Engineer: The target is a DUF4123 domain-containing protein from Acinetobacter.

Target sequence: MSLSVFIAVQNDPEQNHRAQLEQQCLKLLAQYGHLIFLLDSTLNPSIFDDVVNALAKKNIAYIPLAIKKDMETSNLFLIRIDDQKVFEQVKDDVLLNLLRNKDMTNDCYFVHGFGASKTESLEELRDQIRNKLVVFDQGRKILFRWYDPRVLIYLNDILEEQNLLSLLDSFAVWHFLHPTGFYSIESQEERAQIKTLALRSLDQSQSVALDLVEIANSVLQQLNDFKDVDVSKLR

Starting minibinder sequence: HDGEPVATIELTQSAGNTAIFLSFEDGDNELHLEFELDVDDDDIDDQIDEARDLADDLIDQLNEFRDRYAR

Co-folded model of the target and the binder:
Amino acid sequence: MSLSVFIAVQNDPEQNHRAQLEQQCLKLLAQYGHLIFLLDSTLNPSIFDDVVNALAKKNIAYIPLAIKKDMETSNLFLIRIDDQKVFEQVKDDVLLNLLRNKDMTNDCYFVHGFGASKTESLEELRDQIRNKLVVFDQGRKILFRWYDPRVLIYLNDILEEQNLLSLLDSFAVWHFLHPTGFYSIESQEERAQIKTLALRSLDQSQSVALDLVEIANSVLQQLNDFKDVDVSKLR
Amino acid sequence: HDGEPVATIELTQSAGNTAIFLSFEDGDNELHLEFELDVDDDDIDDQIDEARDLADDLIDQLNEFRDRYAR
């Protein structure tokens, strides 16, 4: 594996990924006392409403953008689940939608990922994530979607390790699903010596790489749209 | 299980070259895409535009294919 920050999970089609994800969530809840999920409220609004209505308001945090935007606004939310009964109530909604990331369906990435926070306050975590969303690219401020699995999977190859570690340092552990596998970002003792460095701007090589990632993702989504077509009939 | 979709994605950056390889297969079908750009070349914006055009052309072909079999 060339991903020094990520650990790929074997992508076995017969393996019950739902059960694997649920077990990992229960493990994190037991170990850290809470779960964090990162959601996009526009991709499945009715399910988003069902999830947030099950949560106390202190466990929901909107992440505003710090840049001038077009007509679309940030709909990025952190949710915190610190009670096993609440997790049992919402787990189908969050885990089944997380599993859709493997299929790249039209409503995929409603759930970007999950993990555990290093901070005790959800509002502090929200503020830390917000401060990492905007970078300079060729003299312009842009929204950097580093949390999106379709981007995140490439960042070990695109960013300096110090910058990538700085993006992720608010989490004790973070997980995401991609068609290529299930990935984990965990704290490692041998990396404690590496100073993090805030990502302020992208150089030209990084900007080009991210443009290529965008192009590849548009093609990959179209390939996944053929998943249900019987290819034996294509002649 | 045979015939399950497999996607492989590789990004490489070295010495001014940035390349992405995308491979997708589902048993009987296989698609390989390569986009390789020299970021130190002074026509890099043209190279990115060409990569977008190739991807758009491929997407148009895939959509036309899907329309033929989704009717």

All structures and binding outcomes here are computed predictions, not measurements.

The first mutant carries T12S, Q13K and L58F. Binder T12 has no lasting contact, Q13 hydrogen-bonds to target S205, and L58 grazes target V219. Does predicted binding improve over the starting design?

Analyst: Yes, it improves, and this becomes the parent. S12 stays uninvolved, K13 keeps a hydrogen bond to S205, and F58 rests against V219. The larger ring may cover that hydrophobic patch better, but the binder also repositions, and no single mutation can be credited.

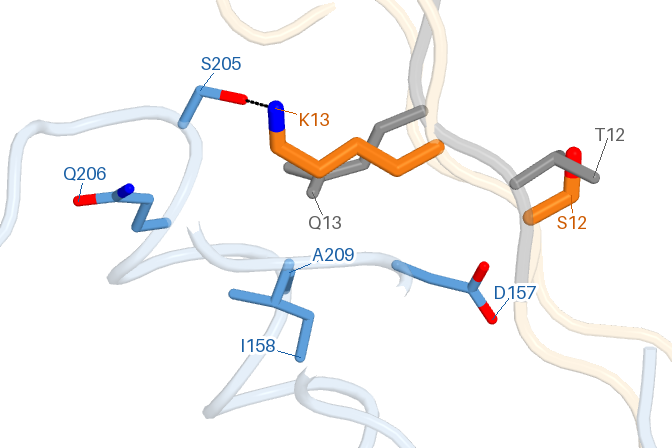
Q13K and T12S near target D157, I158, S205, Q206 and A209, with old side chains gray, new ones orange and target residues blue. Dashes in these pictures mark polar contacts in a single prediction; the description keeps to bonds found in a majority of the models.

Engineer: In the binder's helix, F58 contacts target V219 and L62 contacts target L223. Is complex formation favoured or disfavoured by F58I with L62A?

Analyst: Disfavoured in the prediction, so the parent stays. No reliable binding arrangement emerges. Shrinking both side chains probably leaves the target's hydrophobic surface poorly covered.

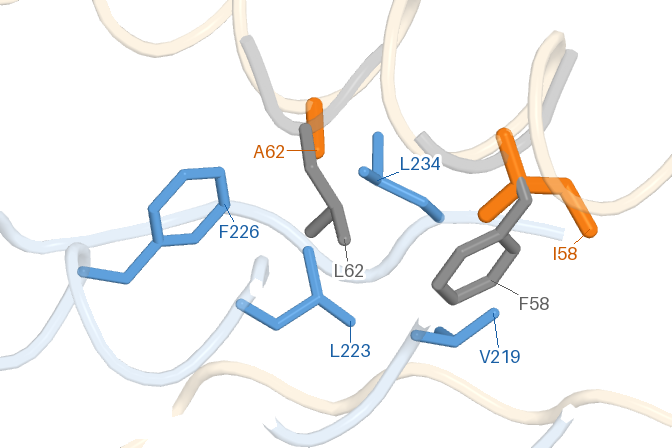
L62A and F58I with target V219, L223, F226 and L234.

Engineer: Next are N17S and I44V. Binder N17, in strand 2, makes no consistent contact, while helix residue I44 leans on target V208. Is the pair affinity-enhancing, affinity-reducing or neutral?

Analyst: Strongly affinity-enhancing, as modelled, and it becomes the parent. S17 remains off the target, and V44 only brushes Q204 and V208. Binder I9 gains contact with target Y154 and a backbone hydrogen bond to L234, while binder R52 loses its salt bridge to E214. The mutated residues' own contacts don't explain so large a gain.

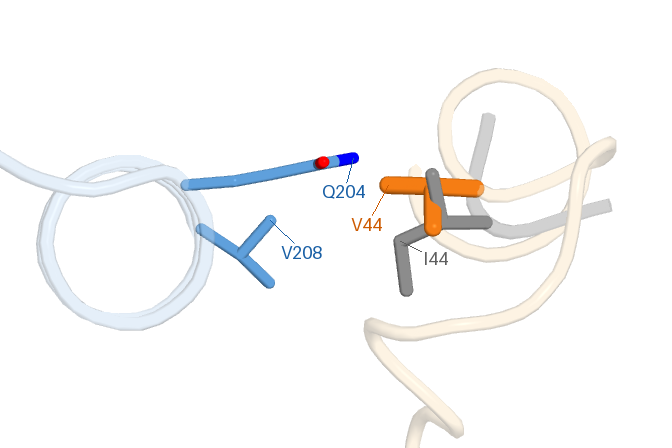
I44V beside target Q204 and V208.

Engineer: Binder N63, in the helix, just reaches target Q222. Is binding gained or reduced with N63K?

Analyst: Neither; predicted binding is about unchanged, and the parent stays. Lysine meets Q222 just as lightly, though binder L62 loses contact with L223. The position seems too peripheral for the added charge to matter.

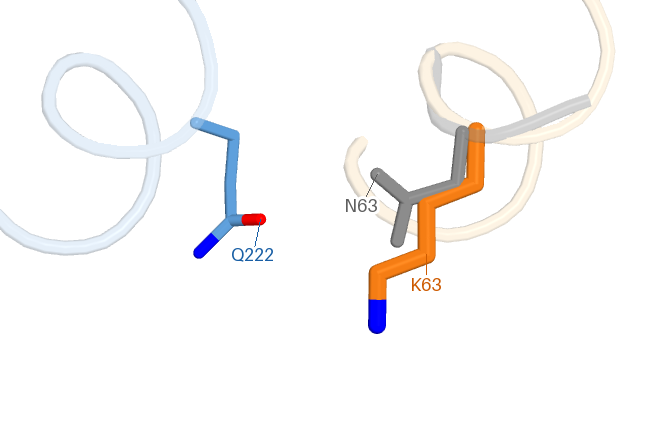
N63K beside target Q222.

Engineer: Binder I9, in strand 1, touches target Y154, L220 and K233, and its backbone hydrogen-bonds to S232 and L234. Does I9F make a weaker binder?

Analyst: Yes, a much weaker one in the prediction, so it is dropped. F9 touches Y154 and A216, but its backbone bonds disappear, as do those from binder P5 and A7 to target D230 and S232. The ring is probably too bulky to let strand 1 lie along the target's C-terminal segment.

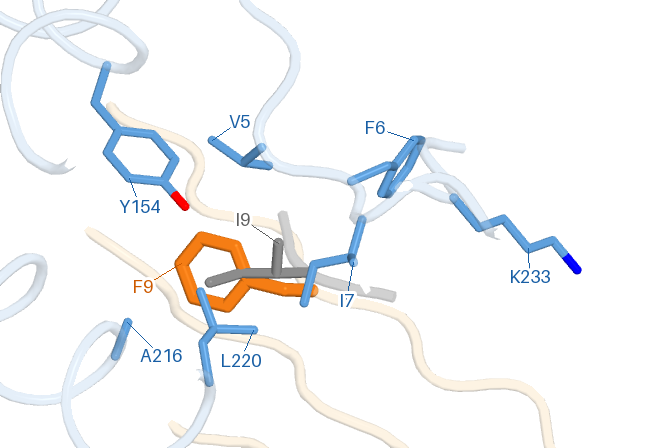
I9F with target residues including Y154, A216, L220 and K233.

Engineer: Now E4Y, L11D and V39E. Binder loop residue E4 sits near the like-charged target D228, L11 in strand 1 contacts Y154 and I158, and loop residue V39 contacts S205 and V208. True or false: mutant and parent bind about equally?

Analyst: False; the mutant is predicted to bind far worse and is discarded. The binder moves, Y4 skims K102 and N224, D11 and E39 hydrogen-bond to S205, and E39's backbone bonds to Q204. Trading hydrophobic contacts for carboxylates, which are costly to strip of water, probably outweighs these bonds and any relief of repulsion.

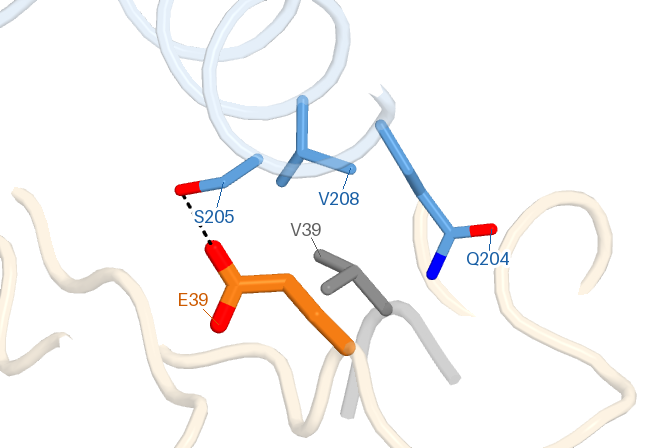
V39E with target Q204, S205 and V208.

Engineer: Take I9V, I48K and R66F. Binder I9 still lies against Y154, L220 and K233. In the helix, I48 touches target D211, while R66 touches F226 and forms a salt bridge with D225. Does binding improve over the parent?

Analyst: No, predicted binding is on a par, and the parent stays. V9 contacts A216, L220 and L234, without the backbone bonds I9 makes. K48 forms a salt bridge with D211, while F66 keeps F226 but gives up the bridge to D225. Gains and losses may cancel, though valine appears tolerable in this combination.

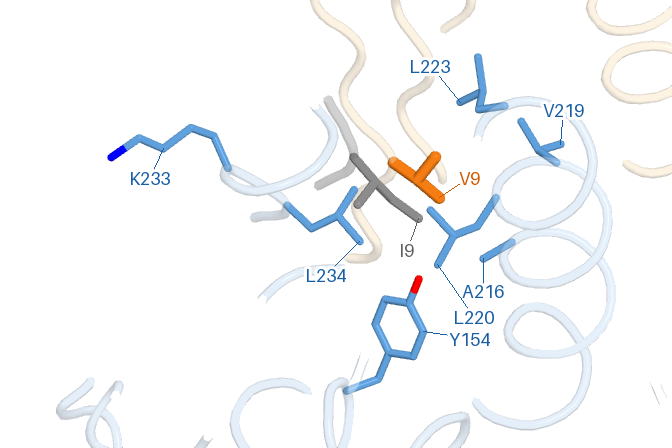
I9V with target residues including Y154, A216, L220 and L234.

Engineer: What about I9L with L11A? These strand 1 residues share target Y154, with I9 also reaching L220 and L11 reaching I158. Is complex formation favoured or disfavoured?

Analyst: Heavily disfavoured in the prediction, with no dependable placement of the binder, so we keep the parent. Alanine likely cannot span Y154 and I158, and leucine may suit the strand less than a beta-branched residue does. Their effects can't be separated.

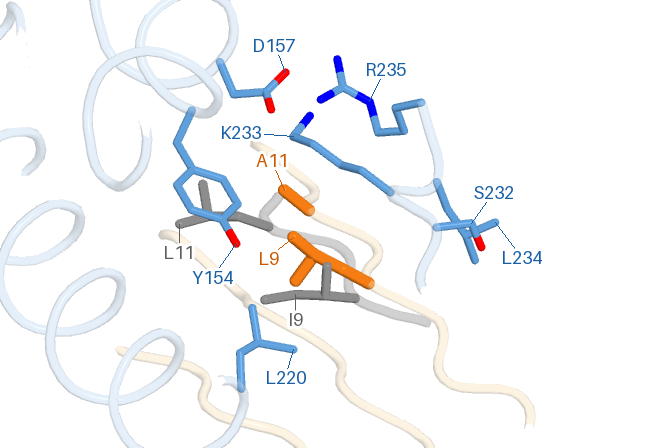
I9L and L11A laid onto the parent's pose, with target residues including Y154, D157, L220 and L234.

Engineer: Binder I20, in strand 2, contacts target L212 and A216. How would you categorise the effect of I20P on affinity?

Analyst: Sharply affinity-reducing, as computed, and it is not kept. Proline retains both contacts and adds V213, but binder P5 loses its hold on V229 and D230, and T8 leaves L234. Proline has no backbone NH for strand pairing, so it probably distorts the binder's sheet and unsettles strand 1.

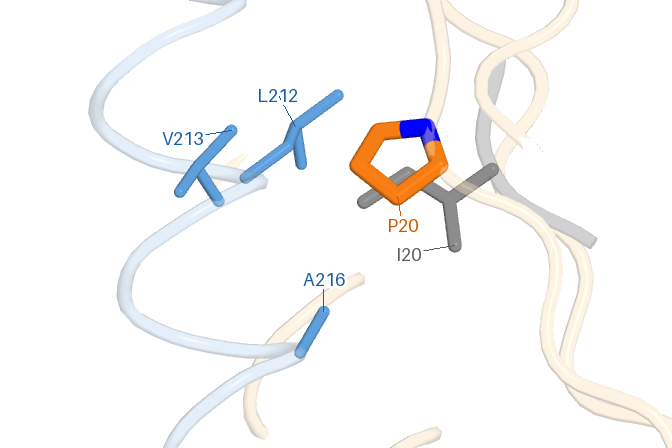
I20P with target L212, V213 and A216.

Engineer: Consider A7W, L11D and I59Y. Binder A7's backbone hydrogen-bonds to target D230 and S232, L11 contacts Y154 and I158, and helix residue I59 contacts V219 and Q222. Is binding gained or reduced?

Analyst: Greatly reduced in the prediction, and the parent stands. The complex has no trustworthy geometry. The large rings may crowd the interface, and aspartate again replaces a hydrophobic contact, but any of these could be responsible.

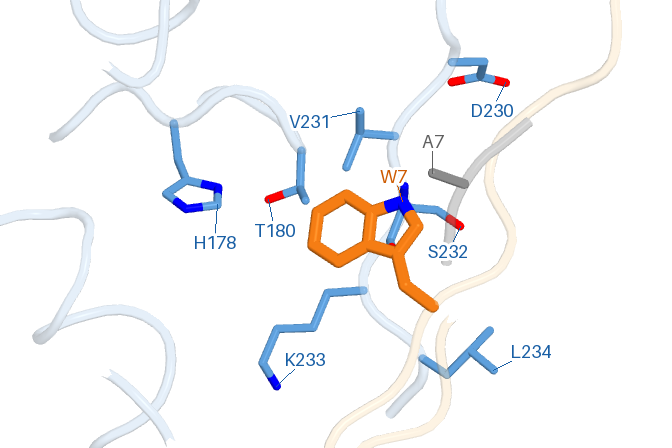
A7W laid onto the parent's pose, with target residues including D230, V231, S232 and L234.

Engineer: Binder L22, in strand 2, sits against target V219. Does L22A make a weaker binder?

Analyst: Not weaker; it is predicted to be stronger and becomes the parent. A22 hardly reaches V219, but binder I9 now contacts it, A7 gains L223, and L11 gains V213. Meanwhile I9 loses Y154, and backbone bonds to D230 and L234 go. The smaller side chain may make room for strand 1 to settle against the target's helix.

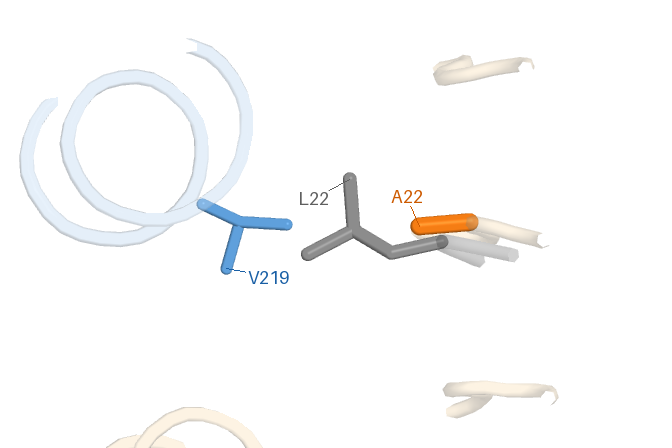
L22A beside target V219.

Engineer: Binder L33, in strand 3, also contacts target V219. True or false: the L33K mutant and the parent bind about equally?

Analyst: False; modelled binding is far worse, so leucine stays. K33 makes no lasting target contact, and binder T8 and A15 lose their contacts with L234 and S205. A charged side chain probably cannot settle in the hydrophobic cluster around V219.

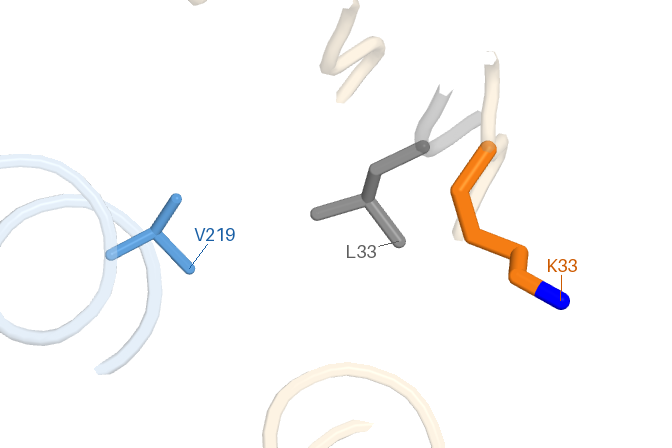
L33K beside target V219.

Engineer: Next come P5L, T18I and L62A. Binder loop residue P5 touches target V229, T18 in strand 2 touches A209 and L212, and L62 touches Q222, L223 and F226. Does binding improve over the parent?

Analyst: No, predicted binding declines, and the parent stays. The binder sits differently, with L5 adding L220, L223 and a backbone bond to D230, and I18 touching L212 and A216. A62 keeps only L223. Both mutants containing L62A fare worse, which suggests the leucine matters, though neither isolates it.

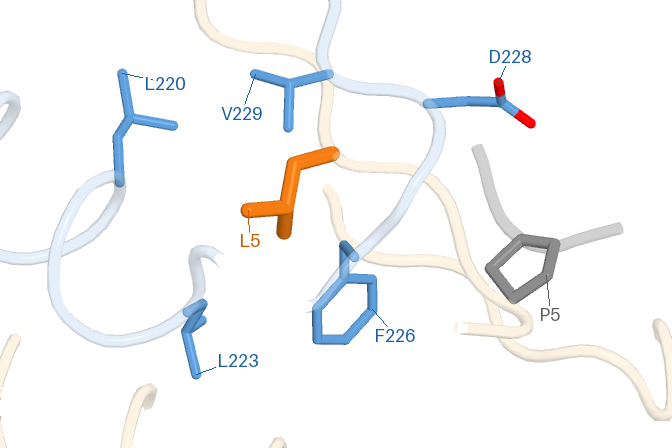
P5L with target L220, L223, F226, D228 and V229, the parent laid onto the mutant's pose.

Engineer: Binder I9 now contacts target A216, V219 and L220, while A55 in the helix lightly touches I215 and V219. Is complex formation favoured or disfavoured by I9F with A55V?

Analyst: Disfavoured, as modelled, so neither is kept. F9 adds Y154 and L234, and V55 meets I215 and V219 more fully. However, binder T8 loses L234, I20 loses L212, and A15 loses its bond to S205. The extra bulk may displace neighbouring contacts, in keeping with I9F alone.

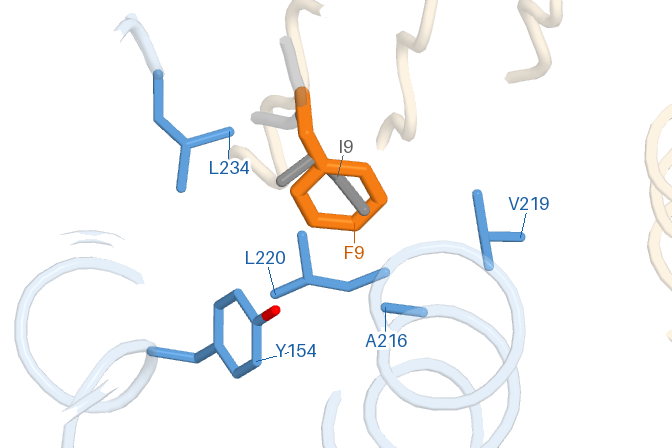
I9F with target Y154, A216, V219, L220 and L234.

Engineer: Binder P5 still rests on target V229. Is P5F affinity-enhancing, affinity-reducing or neutral?

Analyst: About affinity-neutral in the prediction, and the parent is retained. F5 contacts F226 and V231 instead, while binder A7's backbone bonding moves from S232 to K233 and R235. This end of the binder seems able to adopt comparable alternative arrangements.

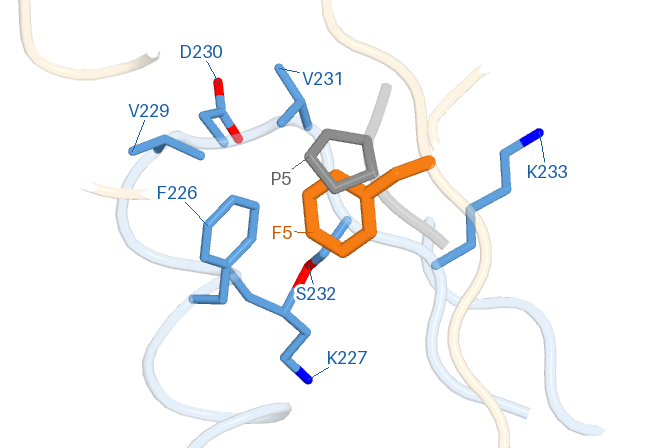
P5F with target residues including F226, V229, D230 and V231.

Engineer: Which design is best overall?

Analyst: The one carrying T12S, Q13K, N17S, L22A, I44V and L58F. It is predicted to bind far better than the start, with a confidently modelled interface.

Final sequence: HDGEPVATIELSKSAGSTAIFASFEDGDNELHLEFELDVDDDDVDDQIDEARDLADDFIDQLNEFRDRYAR

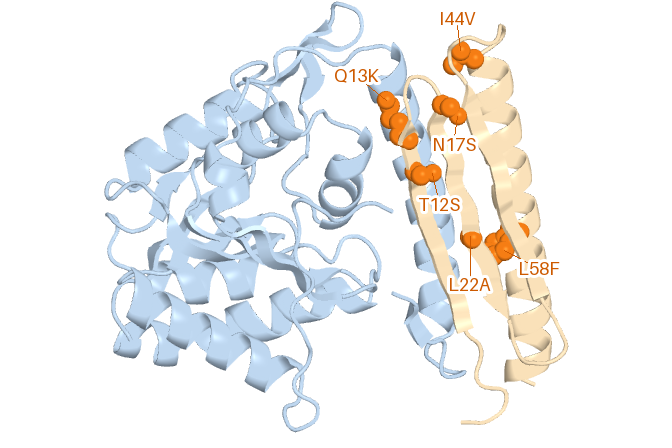
The final complex, with the target pale blue, the binder pale orange and side chains that differ from the start as orange spheres.

Engineer: What does this target want from a binder?

Analyst: The predictions favour hydrophobic cover along the target's helix from V208 to F226. Binder I20, F35 and L37 meet L212, while L33, F58, I59 and L62 cover the stretch from V219 to F226. In strand 1, they favour a modest beta-branched side chain at position 9 and leucine at 11, facing Y154 and I158. Polar anchors come from binder A7's backbone to S232, K13 and A15 to S205, and R66 to Q222.

Position 22 does better with alanine than leucine, while 5 and 63 tolerate the substitutions tried. The predictions argue against phenylalanine at 9, proline at 20 and lysine at 33. Less certainly, since these mutations only appear in combinations, they also disfavour aspartate or alanine at 11 and alanine at 62.